# Mutational series of a minibinder against a SnoaL-like domain-containing protein

The target was a SnoaL-like domain-containing protein, and the sequence used may represent a single domain of it. The site lay across helices, a strand and adjoining loops.

Target sequence: MTEVTRERVEAAYRALGSGDRARILEYYSEDLRWLVPGNHPLAGWYESLDAFLELMGQTHKLTGGTFRMELEAVLTGPDCSADVCRNTALRDGADPASGSPYERMDYPVFHFMKWRDGRIVEGRDGLFGDTASAFSQFWAPFAPDGTRRDR

Starting binder, 70 residues: SPKEVFSFSMLFAFEFVEELEKDPEIKEFLKNSDVKEAEKFVEENRDYIEGKGYDPDTVLEAIKIRYGKN

Folding the sequences together gives this model.
Amino acid sequence: MTEVTRERVEAAYRALGSGDRARILEYYSEDLRWLVPGNHPLAGWYESLDAFLELMGQTHKLTGGTFRMELEAVLTGPDCSADVCRNTALRDGADPASGSPYERMDYPVFHFMKWRDGRIVEGRDGLFGDTASAFSQFWAPFAPDGTRRDR
Amino acid sequence: SPKEVFSFSMLFAFEFVEELEKDPEIKEFLKNSDVKEAEKFVEENRDYIEGKGYDPDTVLEAIKIRYGKN
Repeated sequence: MTEVTRERVEAAYRALGSGDRARILEYYSEDLRWLVPGNHPLAGWYESLDAFLELMGQTHKLTGGTFRMELEAVLTGPDCSADVCRNTALRDGADPASGSPYERMDYPVFHFMKWRDGRIVEGRDGLFGDTASAFSQFWAPFAPDGTRRDR
Repeated sequence: SPKEVFSFSMLFAFEFVEELEKDPEIKEFLKNSDVKEAEKFVEENRDYIEGKGYDPDTVLEAIKIRYGKN
């Protein structure tokens, strides 16, 4: 029985960042489901590891590789974990000084994960109430002036 | 202790290298190049790589790993 620990959550994120599929499969089920909340084009359930990795690829491209997760807190149960990360990113092509919620992410994002046999089988992003609109705005296909992004 | 910060750039650098390999001339070049030639290739294409959302240094490392360069 593989215990869900802070160390295992950290190892899962390091494995994901490594790009090594064999390492990723030590911590993530091929059949995992992941929920992205909100009202924006990326919202919804992603019904496999491959779909989840494609989502991460979209977030990488939309942010020009600036997306970062700073792990602030981890809570664990027998078969689950909850963590809060400070997530930061800038939309690709945005002014680095922008404070617009359409261009800059800098707020906590909650991740609730269910584990089975040492692997994540379901995860979901959670949003604190004061940043839920900003999260949807950041992924929305609009610039701060209201024009629709086509890239 | 310092909080750990996670980046996912390496995860996607291998996908970028696979896309480059779709051009057979580029694949043959990457396969046969030495480290200096790979460094020059990445530097000459830095704006393109960054424009696609990838870190050129991470892409270079992915090339080295994929083709066993020292």

All structures and effects on binding are estimates from a structure prediction model, presumably reasonable but never measured. The starting binder could not be placed on the target with confidence. Each step made one mutation in the running best and was compared with it.

Step 1. The mutation evaluated was Phe14 to Ala, and the resulting binder was predicted to be tighter than the starting design. The complex now had a well-defined pose, with Ala14, in the binder's first helix, resting against target Gly19. Glycine lets a partner approach closely, and a methyl group probably fitted where a phenyl ring could not. Ala14 was carried forward.

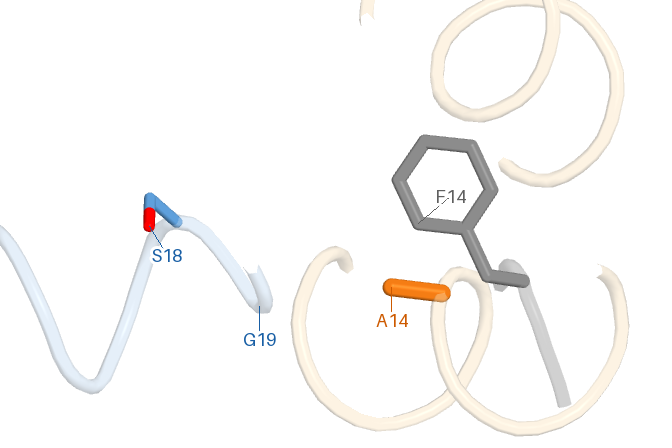
Phe14 to Ala beside target Ser18 and Gly19, with the old side chain in gray, the new one in orange and target residues in blue. In every panel, a dashed line is a polar contact in that particular model; the text follows the consensus of the predictions, so the two can differ.

Step 2. Assessment of Ser7 to Asp placed it above the running best in predicted binding. In the binder's N-terminal loop, Ser7 had lain against target Arg68. Aspartate preserved that contact and added a salt bridge to the positively charged side chain, which a neutral serine cannot form. Asp7 was retained.

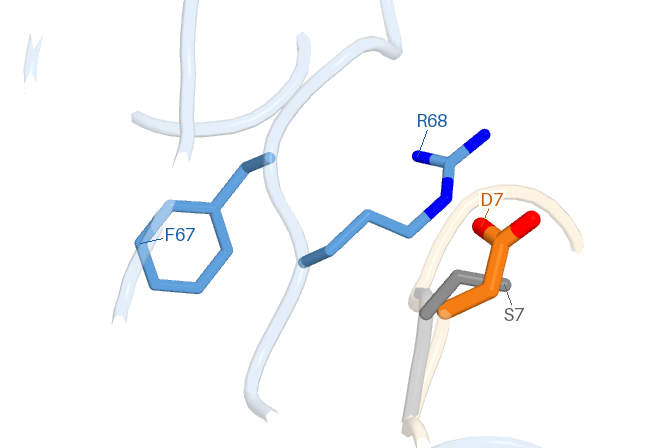
Ser7 to Asp, with target Phe67 and Arg68.

Step 3. Glu15 to Trp greatly weakened predicted binding. Glu15, in the first helix, had only grazed target Leu53, Glu54 and Gly57, and with tryptophan the binder could no longer be positioned reliably. The indole ring may have been too large for the space beside this target helix.

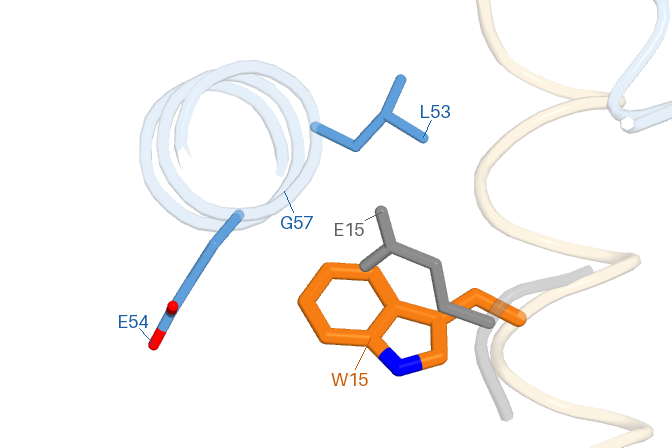
Glu15 to Trp, with target Leu53, Glu54 and Gly57.

Step 4. When Arg46 to Lys was introduced, the computed verdict for binding was impairment. Both residues are positively charged, and neither made a persistent contact with the target from this position in the binder's third helix. The contacts did not explain the loss.

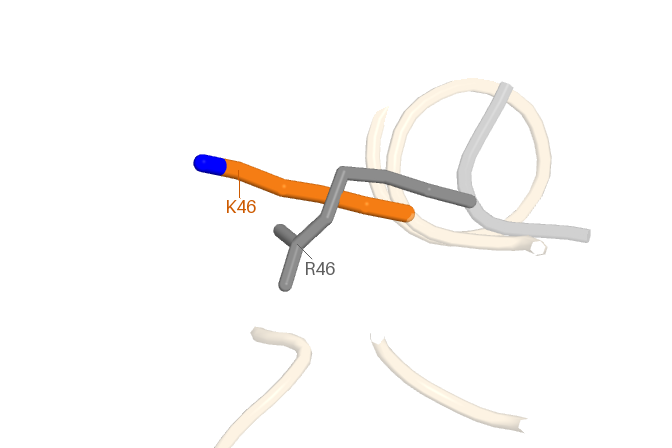
Arg46 to Lys, with no target residue near enough to be drawn.

Step 5. With Phe12 to Leu, the prediction was looser binding. From the first helix, Phe12 had contacted target Gly57, His60 and Lys61. Leucine reached only His60 and Lys61, and the salt bridge from binder Asp7 to target Arg68 disappeared. That distant loss suggested a shift in how the binder sat, and Phe12 stayed in the running best.

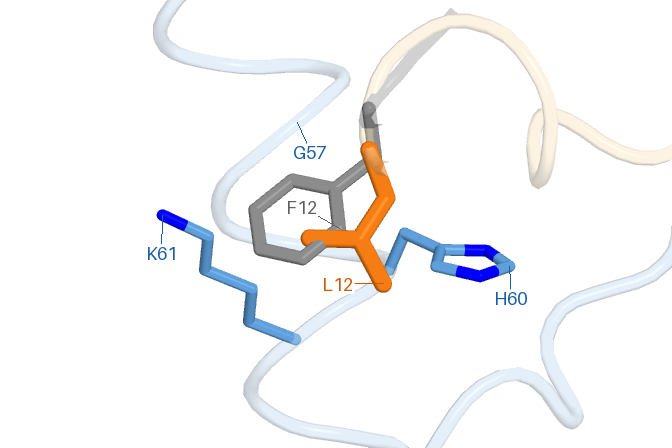
Phe12 to Leu, with target Gly57, His60 and Lys61.

Step 6. Leu11 to Tyr was evaluated, and the resulting binder was predicted to be far looser than the running best. Leu11, in the first helix, had occupied a nonpolar patch formed by target Leu16, Gly19, Leu53 and Met56. Tyrosine left the binding mode uncertain, probably because the patch could not accommodate its longer, rigid side chain and polar hydroxyl.

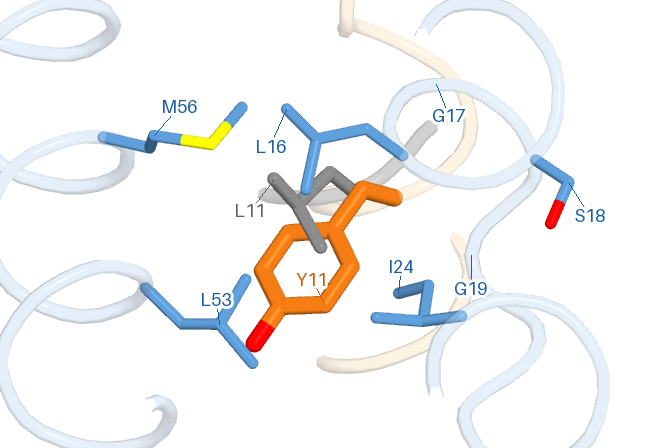
Leu11 to Tyr, with target residues including Leu16, Gly19, Leu53 and Met56.

Step 7. Modelling placed Glu4 to Gly below the running best. In the N-terminal loop, Glu4 had formed a salt bridge with target Arg14, despite the like charge of target Glu10 nearby. Glycine kept the backbone hydrogen bond to target Leu71 but gave up that bridge. Binder Phe6 gained a contact with target Glu10, while binder Lys3 left target Glu70 and Glu72 and the Asp7 salt bridge broke. Both the missing charge and a more flexible loop may have contributed.

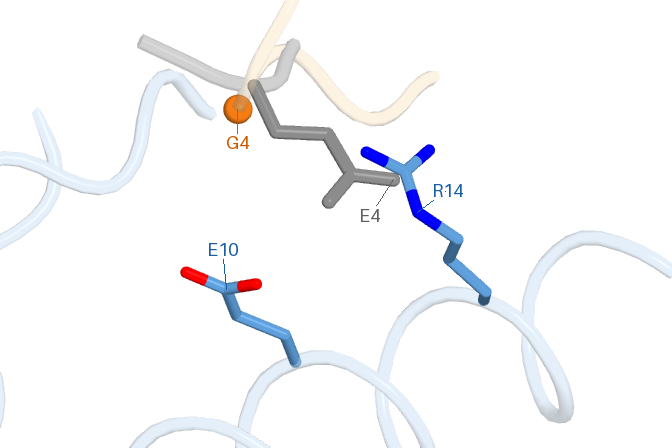
Glu4 to Gly, with target Glu10 and Arg14.

Step 8. Phe8 to Ile sharply weakened modelled binding. Phe8 had reached from the N-terminal loop into a hydrophobic pocket lined by target Leu16, Gly17, Met56, Phe67 and Met69. Isoleucine gave no dependable pose. Although also hydrophobic, it branches close to the backbone and presumably could not reproduce the fit of a flat ring.

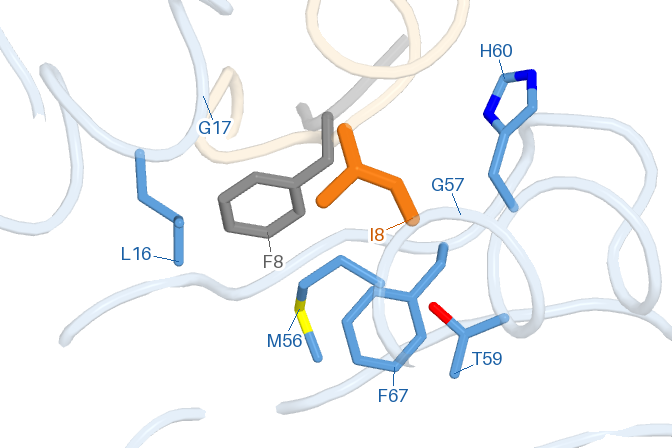
Phe8 to Ile, with target residues including Leu16, Gly17, Met56 and Phe67.

Step 9. When Leu11 to Met was introduced, the predicted result was impaired binding. Methionine still touched target Leu16, Gly19 and Met56 and gained a backbone hydrogen bond with Gly17, but lost Leu53. Taken with the tyrosine variant, this suggested that the patch preferred compact, branched leucine to a longer side chain.

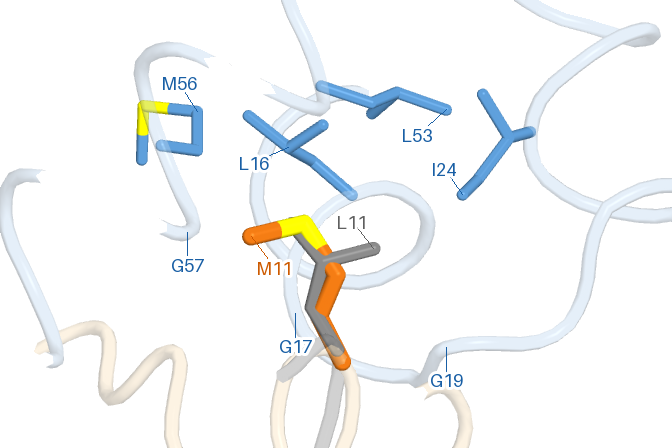
Leu11 to Met, with target residues including Leu16, Gly17, Leu53 and Met56.

Step 10. On introducing Phe8 to Leu, we saw much looser predicted binding. The pocket contacts of Phe8 gave way to a complex with no trustworthy arrangement. Leucine branches farther from the backbone than isoleucine yet also fared poorly, which pointed to the missing ring as the shared problem.

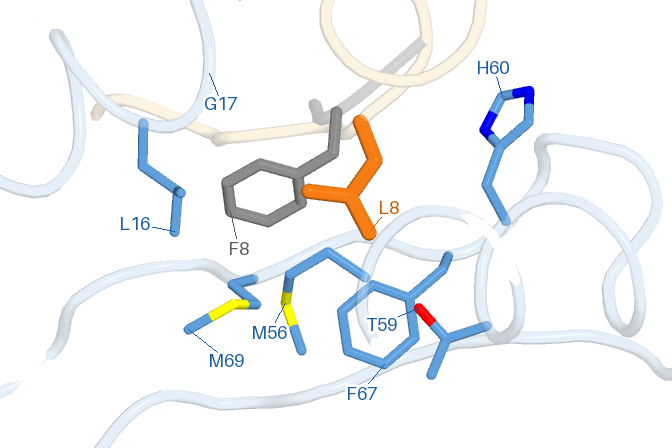
Phe8 to Leu, with target residues including Leu16, Met56, Phe67 and Met69.

Step 11. The mutation evaluated was Phe6 to Val, and the resulting binder was expected to be far looser than the running best. Phe6, in the N-terminal loop, had nestled among target Tyr13, Arg14, Met69 and Leu71, with a hydrogen bond between its backbone and that of Met69. The valine variant could not be placed with confidence. Its side chain was probably too short to span the target's helix and strand.

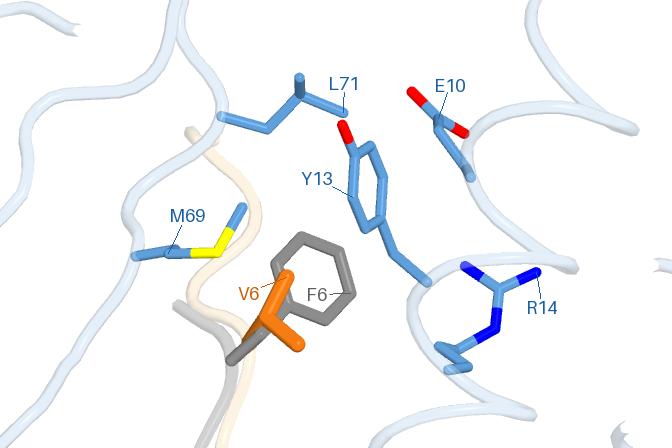
Phe6 to Val, with target Glu10, Tyr13, Arg14, Met69 and Leu71.

Step 12. Assessment of Phe6 to Lys placed it far below the running best in predicted binding. The pose was again undefined. Lysine has the length that valine lacks, but it would put a positive charge near target Arg14 and nonpolar Met69 and Leu71, without the broad packing face of a ring.

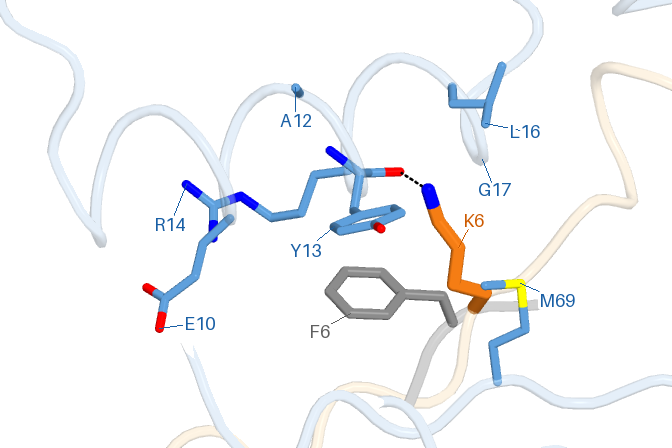
Phe6 to Lys, with target residues including Tyr13, Arg14 and Met69.

Step 13. Glu15 to Leu improved predicted binding. Where glutamate had made only glancing contacts, leucine packed against target Leu53, and binder Glu18 gained a salt bridge with target Arg21. A medium-sized nonpolar side chain appeared to suit this spot better than either a charge or the bulk of tryptophan. Leu15 was carried forward.

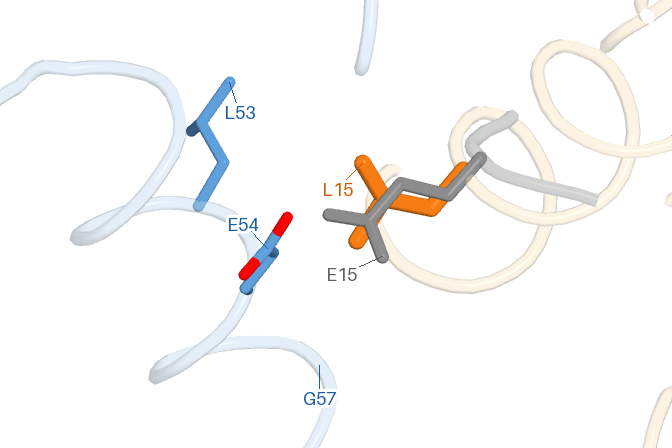
Glu15 to Leu, with target Leu53, Glu54 and Gly57.

Step 14. When Phe8 to Lys was introduced, the computed verdict was severely impaired binding. No reliable complex emerged. Besides removing the ring, lysine would bring a charge among target Leu16, Met56, Phe67 and Met69, where the cost of shedding its water would probably go uncompensated.

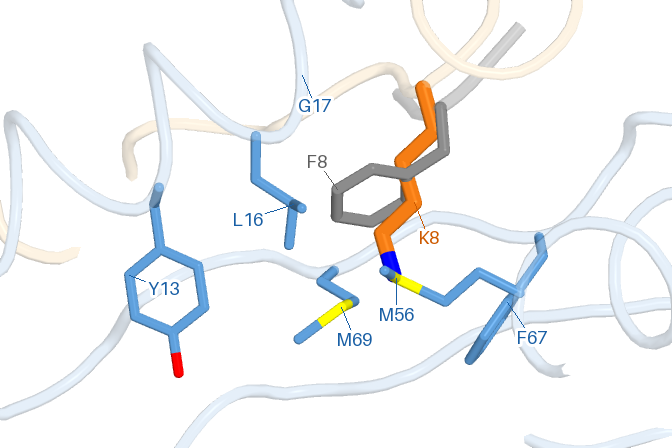
Phe8 to Lys, with target residues including Leu16, Met56, Phe67 and Met69.

Step 15. With Phe6 to Pro, the prediction was looser binding. Unlike valine and lysine, proline preserved a defined pose, but it touched only target Tyr13. The backbone hydrogen bond to target Met69 was lost, consistent with proline's lack of an amide hydrogen. Binder Lys3, Glu4 and Val5 lost packing against target Glu72, Arg14 and Arg68, respectively. New contacts from binder Glu4 to target Leu71 and from binder Leu11 to target Gly17 apparently did not compensate.

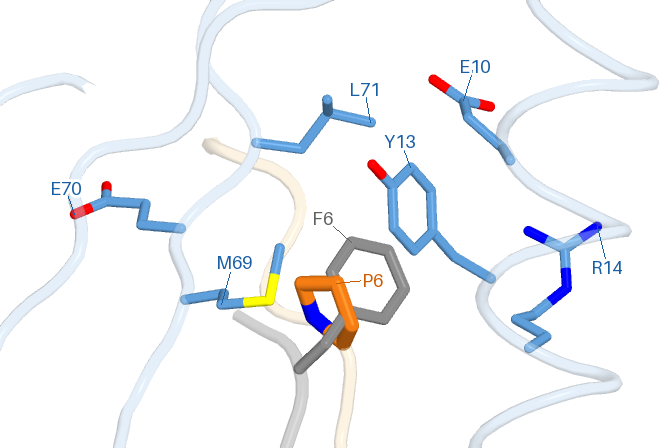
Phe6 to Pro, with target residues including Tyr13, Arg14, Met69 and Leu71.

Step 16. Lys52 to Glu was evaluated, and the resulting binder was predicted to be tighter than the running best. Neither residue engaged the target consistently from this position in the third helix, so the contacts offered no explanation. A longer-range effect of the charge reversal was possible but not demonstrated. Glu52 was retained.

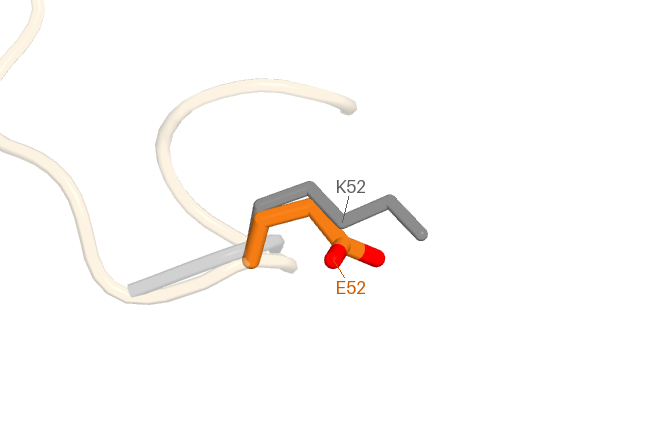
Lys52 to Glu, with no target residue near enough to be drawn.

Step 17. Modelling placed Phe8 to His about level with the running best. Histidine kept contact with target Leu16 and Phe67, though not with Gly17, Met56 or Met69. Set against isoleucine, leucine and lysine, this suggested that a flat aromatic ring mattered more here than hydrophobicity alone. The running best kept Phe8.

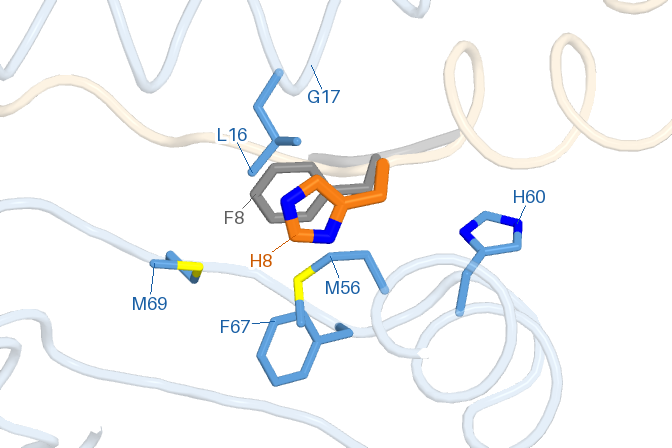
Phe8 to His, with target residues including Leu16, Met56, Phe67 and Met69.

Step 18. Met10 to Leu weakened predicted binding. Both side chains lay against target Ser18 from the first helix. Binder Phe12 exchanged its contact with target Lys61 for one with Met56, and the salt bridge from binder Asp7 to target Arg68, by then not steady in the running best, returned. These mixed changes did not clearly account for the loss.

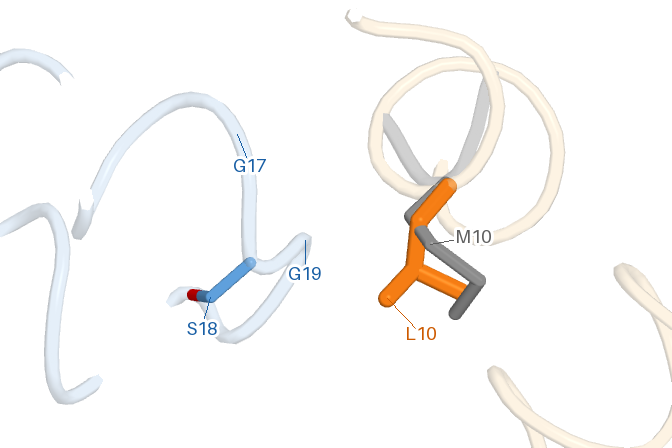
Met10 to Leu, with target Gly17, Ser18 and Gly19.

Step 19. When Phe12 to Ala was introduced, the computed verdict for binding was improvement. Alanine touched only target His60, giving up Gly57 and Lys61. Elsewhere, binder Asp7 regained its salt bridge with target Arg68, binder Glu18 packed against target Arg21, and the backbone of binder Gly53 formed a hydrogen bond to target His60. Since leucine had fared worse than phenylalanine, there was no simple trend with size. Alanine may have been small enough to let the binder settle differently, whereas leucine lost packing without freeing enough room. Ala12 was retained.

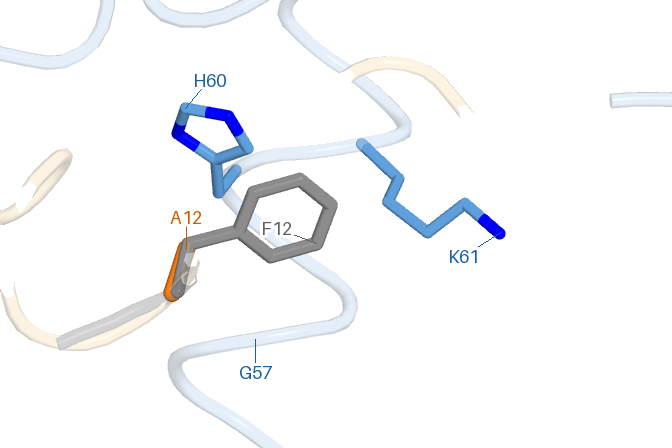
Phe12 to Ala, with target Gly57, His60 and Lys61.

The best design overall combined Ser7 to Asp, Phe12 to Ala, Phe14 to Ala, Glu15 to Leu and Lys52 to Glu. It was predicted to bind far better than the starting design, and its interface was modelled with confidence.

Final binder: SPKEVFDFSMLAAALFVEELEKDPEIKEFLKNSDVKEAEKFVEENRDYIEGEGYDPDTVLEAIKIRYGKN

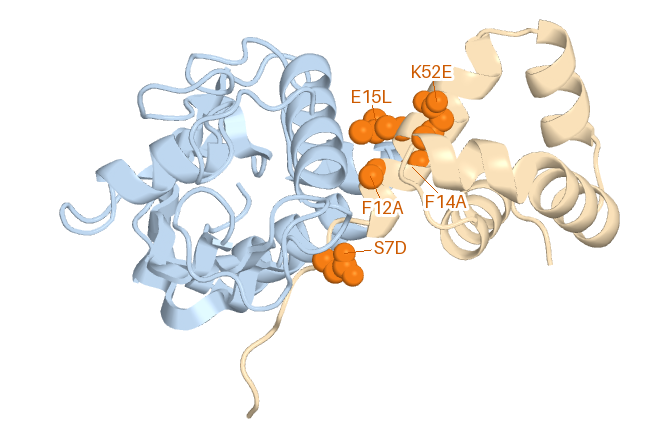
The whole final complex, with the target in pale blue, the binder in pale orange and the side chains that differ from the start as orange spheres.

Against this target, the predictions favored an interface carried by the binder's N-terminal loop and first helix. In the loop, positions 4 and 6 made backbone hydrogen bonds to the target strand at Leu71 and Met69. Phenylalanine was preferred at position 6, and an aromatic ring, phenylalanine or histidine, at position 8. Acidic side chains were favored at positions 4 and 7, opposite target Arg14 and Arg68, and binder Glu18, though never varied, paired similarly with target Arg21. In the helix, the preferences were leucine at positions 11 and 15 for the nonpolar surface around target Leu53, alanine at positions 12 and 14, and methionine over leucine at position 10. Away from the interface, binder Arg46 and Glu52 were favored for reasons that remained unclear.

The predictions argued most strongly against aliphatic or lysine replacements for the rings at binder positions 6 and 8, and against bulky aromatics at positions 11 and 15. They also disfavored glycine at position 4, proline at 6, methionine at 11, leucine at 12 and phenylalanine at 14.